Q: The target is a barstar (barnase inhibitor) domain-containing protein from Actinomadura, with this sequence: MTSLPPWLTVTSDPAPAVVDGHACRTRAAFFREAARALKFPAHFGQNWDAFLDCLRDLDRPALIVVHADELLADEDPRQLAILFEILSEEELPTTLTASPGKLPTLHARLTAVLH

The starting binder is an antibody Fv, its heavy (HC) and light (LC) chains each numbered sequentially: VH: QVQLQESGPGLVKPSETLSLTCTVSGGSVSESGVRWGWIRQPPGKGLEWIGSINSGGRTYYNPSLKSRVTISVDTSKNQFSLKMNSMTAADTAVYYCARTSRLRRGRGSRRTVDAIAYWGQGTLVTVSS VL: QSALTQPPSVSGAPGQRVAISCTGSSASDDFRDYRHWYQQLPRTAPKLLIYGNSDRPSGVPDRFSGSQSGTSASLVITGLQPEDEADYFCQSYLFLGKSVVFGTGTKVTVL

A model of the two together, with the target as the first chain:
């Protein structure tokens, strides 16, 4: 058949799930927004072990966080550390975005939890 | 099924480096979602986890041993390895390689947990002059 | 970092019930706060006996059961048999699941 033009991609990969860090400042809000964006089943248990289990059932999941400087910002830093440990262990493709003025804040939070 | 076999010297002199290799059969060291690990047991004593490595090359080490331990993978040989520097008599033990696997919880549950489901037979390493 | 504490030994007659405690600090956020149990027969490698507090791998008899309450977990053997004479280790994860810790071990003696 025909080759596609270079500007057009056809794929069976799922679209990345998008969450807004502004709506995910707390753990409970993050679980709600992630469950919606990643399409977790209704019986999702709203805890980190259940989050990991649901991720493991997905076909090639990927995540984009906008306003990522606000992600879990109202929680103890250990909550963000748990999230990133899960994402790292599962090798889940993740893109964090923030306005240019917020990048130093985001980098500082990442440095605090990624080691 | 997956099988693990340790190989390496049974005798190491004090201050030298231990090198052990675990050969994996019935599966791949590159398998996503598992960890490959090393555990030791001094004679007559309990189990001590040394460290683990995942398919992406990320390592996890026992903090008490971290400064002298290196775990690596050789995908071309389907092996993973342990190096432990500065061996002393206190390091005399049976050394096991192991695989941490994702196991399904209960009947009808989609939940999983990680547990050390596969163990090698173990190899005794004696540190003596 | 911290060890899981088990009694050094327990004993029972054939047919009896024995229980092994495993006590230690849990993860502060409940992430991966499970207890796993391993049986080590004499001169053999450990074998996974119980995982996720209470689940049995295929081939493990139902006379072996596990539970957890708070910072303590328990392995129970009912209908004790001579072949159950072994060392038993509990295990958990620490530091957000990064580290593995084993219990101090319990020798089960069948009288």
């Amino acid at each position: 058949m025909t080759s596609l033009p270079p500007w057009l991609t056809v794929t069976s990969d799922p679209a990345p799930a998008v969450v807004d860090g502004h709506a995910c400042r707390t753990r409970a809000a993050f679980f709600r927004e992630a469950a919606r964006a990643l399409k977790f089943p209704a019986h999702f248990g709203q805890n980190w072990d259940a989050f990991l289990d649901c991720l493991r059932d997905l076909d090639r999941p990927a995540l984009i966080v906008v306003h990522a400087d606000e992600l879990l910002a109202d929680e103890d830093p250990r909550q963000l550390a748990i999230l990133f440990e899960i994402l790292s262990e599962e090798e889940l493709p993740t893109t964090l975005t923030a306005s240019p003025g917020k990048l130093p804040t985001l980098h500082a939070r990442l440095t605090a939890v990624l080691h | 099924q997956v099988q693990l076999q340790e190989s390496g010297p049974g005798l190491v002199k004090p201050s030298e480096t231990l090198s052990l290799t675990c050969t994996v059969s019935g599966g791949s060291v590159s398998e996503s979602g598992v960890r490959w690990g090393w555990i030791r047991q001094p004679p007559g004593k309990g189990l001590e986890w040394i460290g683990s490595i995942n398919s992406g090359g990320r390592t996890y080490y026992n903090p008490s041993l971290k400064s002298r331990v290196t775990i690596s993978v050789d995908t071309s040989k389907n092996q993973f390895s342990l190096k432990m520097n500065s061996m002393t008599a206190a390091d005399t033990a049976v050394y096991y390689c192991a695989r941490t696997s994702r196991l399904r919880r209960g009947r009808g549950s989609r939940r999983t947990v990680d547990a050390i489901a596969y163990w090698g037979q173990g190899t005794l390493v004696t540190v003596s002059s | 970092q911290s060890a899981l504490t088990q009694p050094p030994s327990v004993s029972g007659a054939p047919g009896q019930r024995v229980a092994i405690s495993c006590t230690g600090s849990s993860a502060s956020d409940d992430f991966r706060d499970y207890r796993h149990w391993y049986q080590q027969l004499p001169r053999t490698a450990p074998k996974l006996l119980i995982y996720g507090n209470s689940d049995r791998p295929s081939g493990v008899p139902d006379r072996f059961s596990g539970s957890q309450s708070g910072t303590s977990a328990s392995l129970v053997i009912t209908g004790l048999q001579p072949e159950d004479e072994a060392d038993y280790f509990c295990q958990s994860y620490l530091f957000l699941g990064k580290s593995v810790v084993f219990g101090t071990g319990t020798k089960v003696t069948v009288l």

What is the site like?

A: It is mostly helical and acidic, with target Asp49, Asp53, Asp57, Glu85 and Glu89 around a hydrophobic patch of Trp48, Leu52, Ile82 and Ile86. All structures and binding effects here are computed, not measured. Each mutant is compared with the parent, the best design so far.

Q: Suppose HC Arg111His + LC Phe31Val are present. Does the antibody become a poorer binder?

A: Yes, it is predicted to be poorer, and the parent stays. In the parent, Arg111 of CDR-H3 lies against target Asp53, and Phe31 of CDR-L1 covers the hydrophobic patch. The mutant cannot be placed reliably. Less positive charge or less hydrophobic cover could be responsible.

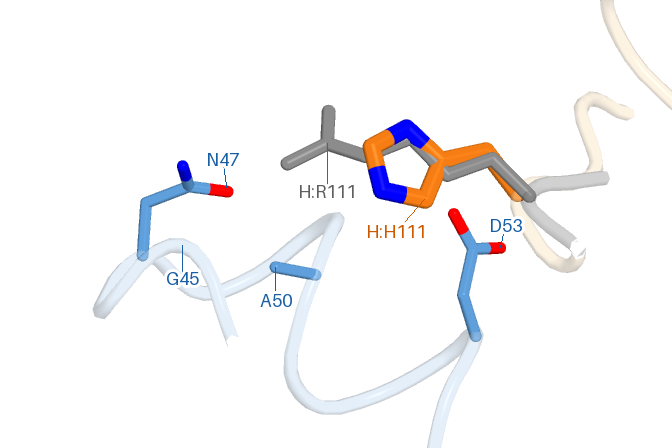
HC Arg111His, overlaid on the parent's pose near target Asn47 and Asp53, with the old side chain gray, the new one orange and target residues blue. The close-ups each come from a single predicted structure, whose polar contacts are dashed; a bond that most other predictions lack is treated as absent in the text.

Q: Would LC Lys98Phe bind better or worse than the parent?

A: Better, by prediction, and it becomes the parent. Lys98 in CDR-L3 rests on target Glu85 without forming a salt bridge. Phenylalanine keeps that contact and reaches target Ile86 and Glu89, while LC Arg32 settles against target Leu52. A nonpolar side chain probably suits this edge of the patch.

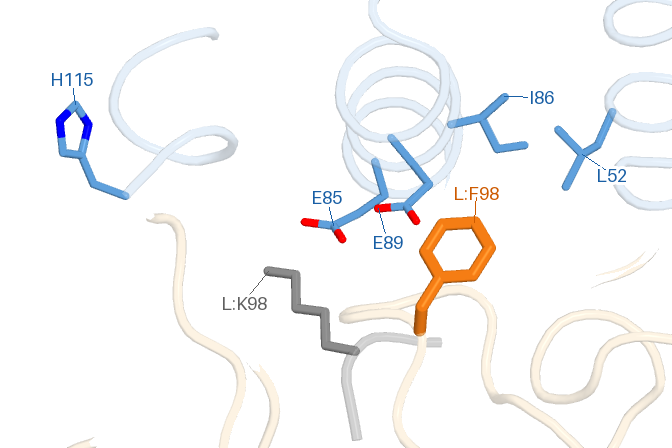
LC Lys98Phe beside target Leu52, Glu85, Ile86 and Glu89.

Q: Should HC Tyr60Gln + LC Leu96Asn count as a gain-of-binding mutant?

A: No, it loses predicted binding and is dropped. Position 60 in CDR-H2 only grazes target Glu85 and Glu89 either way. Leu96 in CDR-L3 sits on target Arg78, Ala81 and Ile82, whereas polar asparagine finds no lasting contact. That lost packing is the likelier cause, though neither mutation is tested alone.

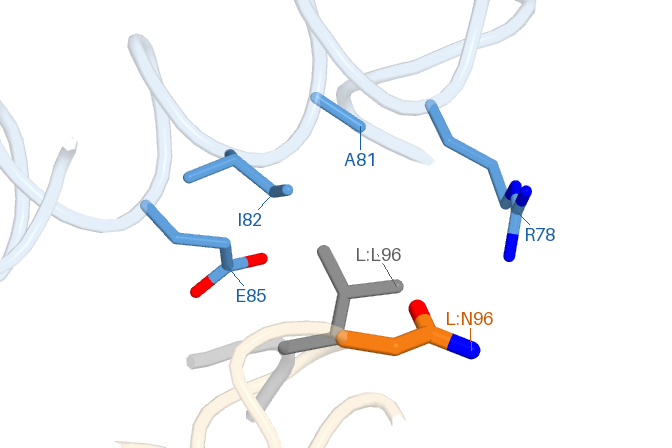
LC Leu96Asn beside target Arg78, Ala81 and Ile82.

Q: Suppose the parent carries HC Ser109Val + LC Phe95Asn. Does binding suffer?

A: Yes, predicted binding is far poorer, so the parent stays. Ser109 in CDR-H3 just brushes target Asp57, but Phe95 in CDR-L3 now covers target Trp48, Asp49, Ile82 and Ile86. The mutant has no dependable pose. A small polar residue on that patch is the main suspect, although valine may contribute.

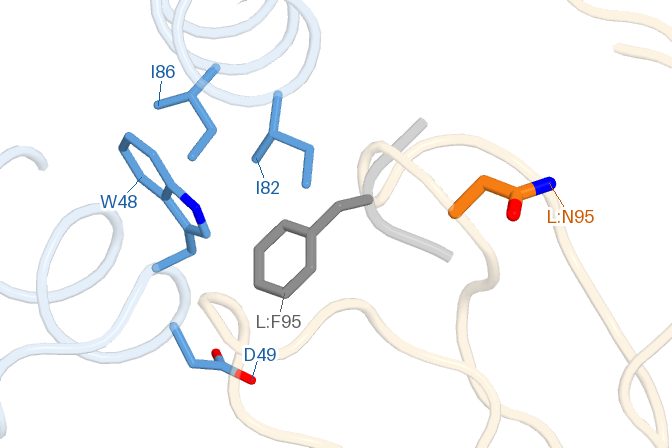
LC Phe95Asn, overlaid on the parent's pose near target Trp48, Asp49, Ile82 and Ile86.

Q: Would HC Gly33Lys + HC Ser109Thr bind better or worse?

A: Better in the model, and both carry forward. Gly33 in CDR-H1 has no steady contact, while lysine reaches target Glu91. Thr109 turns serine's glancing touch into a hydrogen bond with target Asp57, and HC Arg111 gains a salt bridge to that aspartate. Both mutations suit acidic partners, so either could explain the gain.

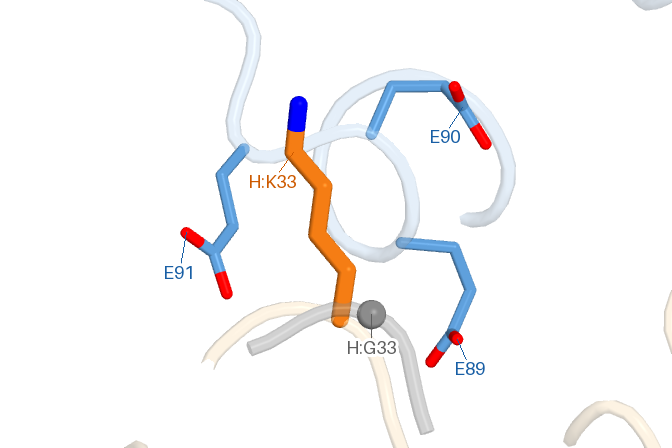
HC Gly33Lys near target Glu89, Glu90 and Glu91.

Q: Is HC Gly56Arg + LC Asp33Asn a gain-of-binding mutant?

A: Yes, it gains predicted binding and becomes the parent. In CDR-H2, where glycine makes no contact, arginine hydrogen-bonds to target Ser88 and lies against target Glu91. In CDR-L1, Asn33 keeps the backbone hydrogen bond to target Asp49 while removing a negative charge beside it. New contacts and reduced repulsion may both help.

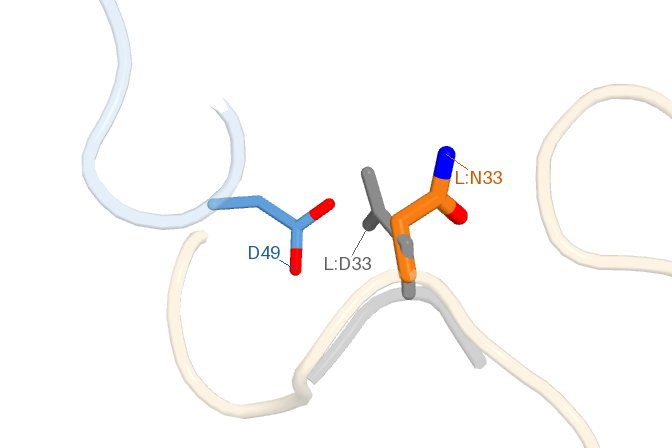
LC Asp33Asn beside target Asp49.

Q: Suppose HC Asn54Arg + LC Phe98Met are introduced. Is the binder poorer?

A: No, it is predicted to be about as good, and the parent stays. Asn54 in CDR-H2 skims target Glu89, whereas arginine forms salt bridges with target Glu89 and Glu91. Met98 keeps phenylalanine's contacts with target Glu85 and Glu89 but loses Leu52. The effects may cancel, or both may be small.

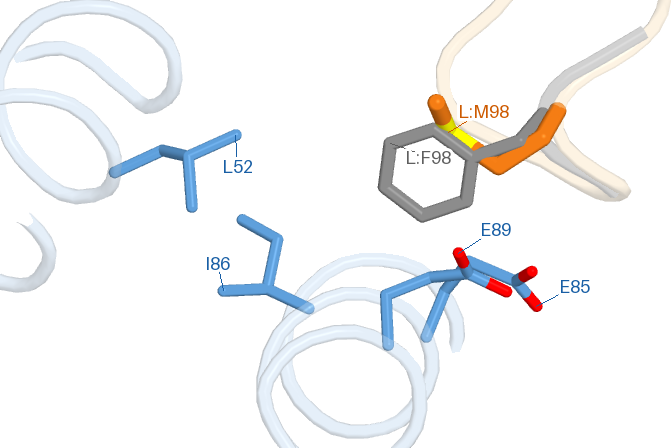
LC Phe98Met near target Leu52, Glu85, Ile86 and Glu89.

Q: Would HC Arg35Leu + HC Arg105Leu bind better or worse?

A: Better, as computed, and this is the new parent. Leu35 in CDR-H1 gives up arginine's salt bridge to target Glu89, and position 105 in CDR-H3 has no steady contact either way. HC Tyr60 gains packing on target Glu89 and HC Thr112 a hydrogen bond to target Arg56, but salt bridges to target Glu85 and Arg78 also disappear. The contacts do not clearly explain the gain.

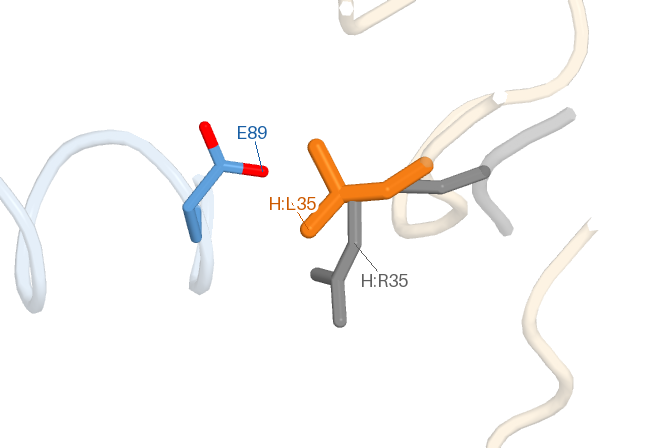
HC Arg35Leu beside target Glu89.

Q: Should LC Asp30Val + LC Phe31Val count as a gain in binding?

A: No, the predicted effect is neutral, so neither is kept. Val30 in CDR-L1 loses aspartate's salt bridge to target Arg27 and only grazes target Ile82. Position 31 now just brushes target Asp49, with either side chain. Phe31Val is probably tolerated here because LC Phe95 covers the patch that Phe31 occupies in the starting design.

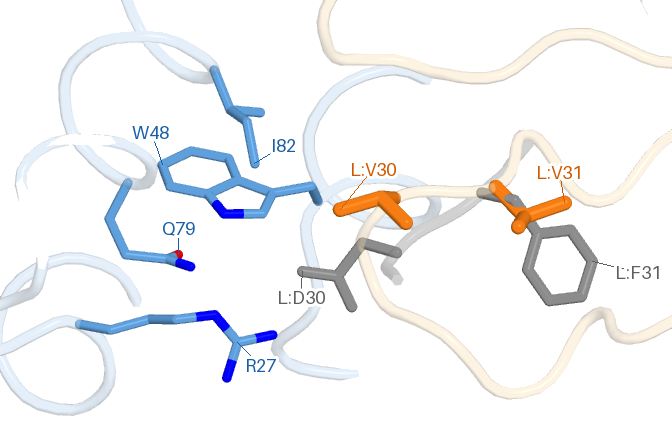
LC Asp30Val + LC Phe31Val near target Arg27, Trp48 and Ile82.

Q: Suppose the parent takes HC Lys33Gly + HC Arg56Gly. Does it bind more poorly?

A: Yes, the prediction is poorer, and the parent stays. Both binder side chains lie against target Glu91, with HC Arg56 also forming a salt bridge to it and hydrogen bonds to target Ser88. The glycines retain none of this. The reversal supports the value of the pair without separating their shares.

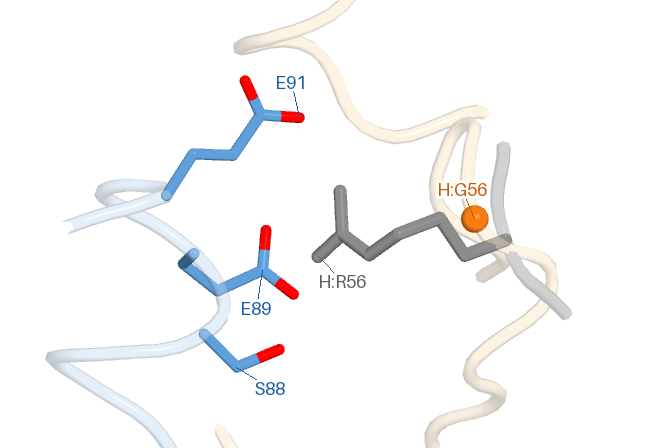
HC Arg56Gly near target Ser88, Glu89 and Glu91.

Q: Would HC Ser30Thr bind better or worse?

A: Neither; it is modelled as about the same and is not kept. Neither side chain engages the target from this CDR-H1 position, so the extra methyl group presumably has nothing to bury against.

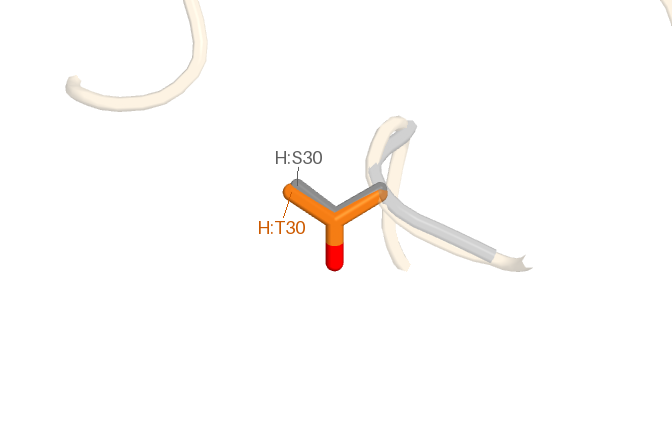
HC Ser30Thr, with no target residue close enough to draw.

Q: Is LC Tyr93Thr a gain-of-binding mutation?

A: No, predicted binding is unchanged, as is the parent. Neither residue holds a contact with the target from this CDR-L3 position. LC Asp29 gains a contact with target Arg27, to no evident benefit.

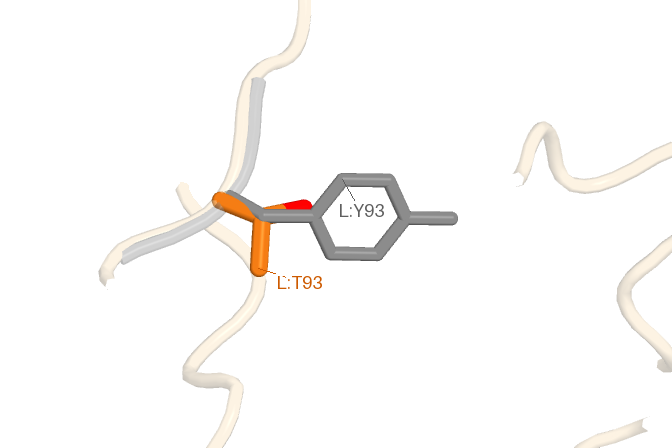
LC Tyr93Thr, with no target residue within drawing range.

Q: Suppose LC Asp30Gly + LC Phe95Ile are present. Is binding poorer?

A: No, it is expected to be about as good, and the parent stays. Gly30 loses the salt bridge to target Arg27. Ile95 still packs against target Trp48, Asp49 and Ile86, though it lacks phenylalanine's reach to Leu52 and Ile82. Set beside the asparagine mutant, this suggests that position 95 needs hydrophobic bulk more than an aromatic ring.

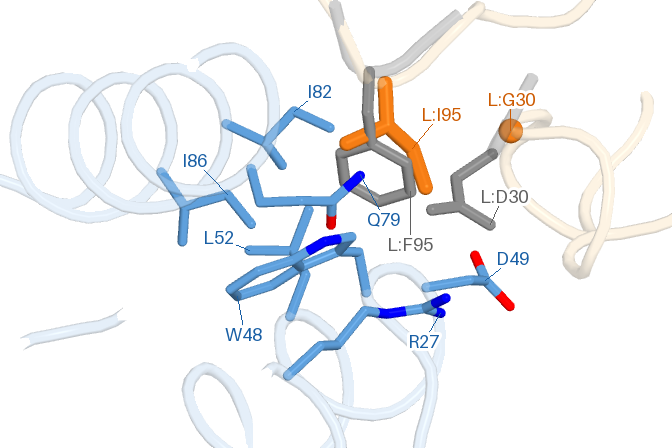
LC Phe95Ile + LC Asp30Gly near target Arg27, Trp48, Leu52, Ile82 and Ile86.

Q: Would LC Phe31Leu + LC Arg32Lys bind better or worse?

A: Neither, by prediction, so both are left behind. Leu31 loses an already faint contact with target Asp49. Arg32 in CDR-L1 forms salt bridges with target Asp49 and Asp53 but sits near the like charge of target Arg56; lysine only skims target Asp49 and Leu52. Relieved repulsion and new salt bridges from HC Arg56 and HC Arg58 to target Glu89 and Glu85 may compensate.

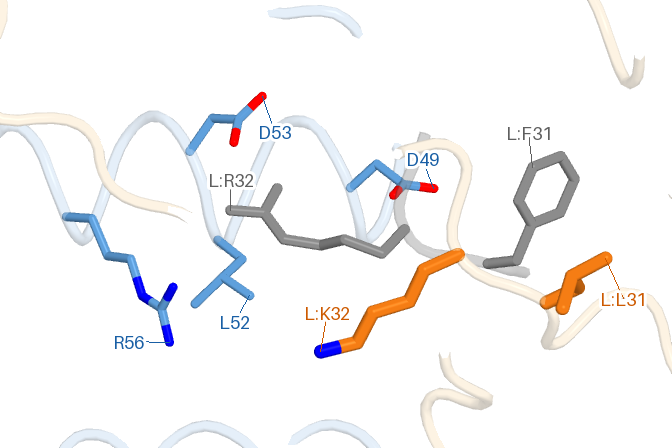
LC Arg32Lys + LC Phe31Leu near target Asp49, Leu52, Asp53 and Arg56.

Q: Should LC Asp30Gly + LC Asn33Lys count as a gain-of-binding mutant?

A: No, its computed effect is neutral, and the parent stays. Gly30 again gives up the salt bridge to target Arg27. Lys33 keeps the backbone hydrogen bond to target Asp49 and adds a salt bridge to target Asp53. Removing the negative charge at position 33 may already supply most of the available benefit.

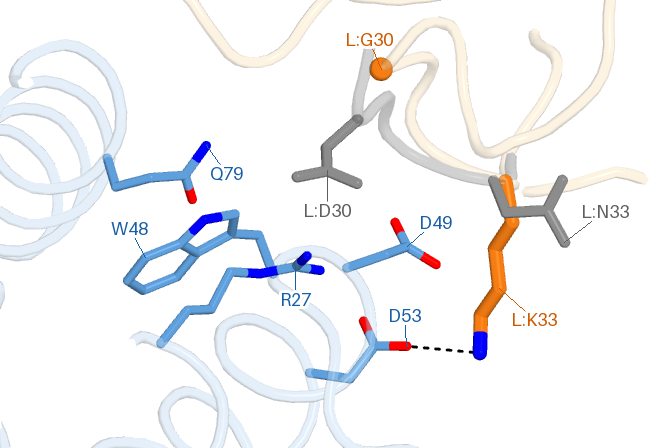
LC Asn33Lys + LC Asp30Gly near target Arg27, Asp49 and Asp53.

Q: Suppose HC Asn54His + HC Arg110Glu are introduced. Does the binder become poorer?

A: Yes, it is predicted to be poorer and is dropped. His54 trades asparagine's hydrogen bond to target Glu89 for packing on target Glu91. Glu110 in CDR-H3 keeps the backbone hydrogen bond to target Asp57 but loses arginine's packing on target Asp57 and Asp59. A negative charge near those aspartates is a plausible cause, though histidine may share the blame.

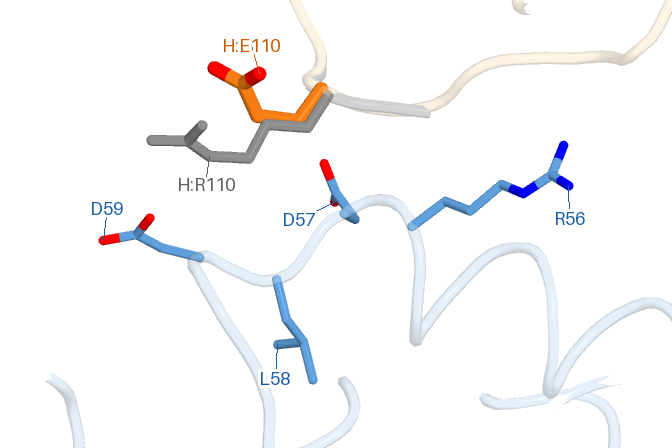
HC Arg110Glu near target Arg56, Asp57 and Asp59.

Q: Which design is best overall?

A: The standing parent, with HC Gly33Lys + Arg35Leu + Gly56Arg + Arg105Leu + Ser109Thr and LC Asp33Asn + Lys98Phe. It has a confidently modelled interface and is predicted to bind far better than the start. Its sequence is: VH: QVQLQESGPGLVKPSETLSLTCTVSGGSVSESKVLWGWIRQPPGKGLEWIGSINSRGRTYYNPSLKSRVTISVDTSKNQFSLKMNSMTAADTAVYYCARTSRLRLGRGTRRTVDAIAYWGQGTLVTVSS VL: QSALTQPPSVSGAPGQRVAISCTGSSASDDFRNYRHWYQQLPRTAPKLLIYGNSDRPSGVPDRFSGSQSGTSASLVITGLQPEDEADYFCQSYLFLGFSVVFGTGTKVTVL

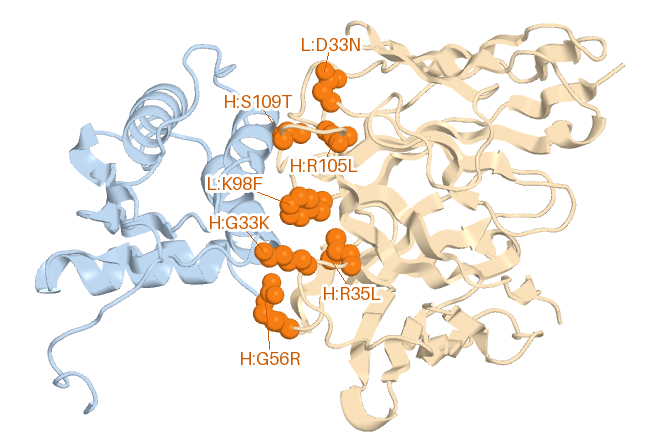
The whole final complex, with the target pale blue, the binder pale orange and side chains that differ from the start as orange spheres.

Q: What does this target want from a binder?

A: The predictions favor a hydrophobic center surrounded by basic and polar side chains. Large nonpolar residues at LC 95 and 96 cover the patch around target Trp48, Ile82 and Ile86, and phenylalanine is preferred to lysine at LC 98.

Around that center, HC Lys33 and HC Arg56 together hold target Ser88 and Glu91, while HC Thr109, Arg110 and Arg111 engage target Asp57 and its acidic neighbors. LC 33 suits a neutral or positive residue beside target Asp49. HC Asp114 answers the positive charge of target Arg56, though no mutant tests it.

The predictions argue against small polar residues on the patch, acidic ones facing the target's aspartates, and glycines at both HC 33 and 56. They also caution against chasing every salt bridge: adding one at HC 54 or LC 33 brings no net gain, and those from HC 35 and LC 30 appear dispensable.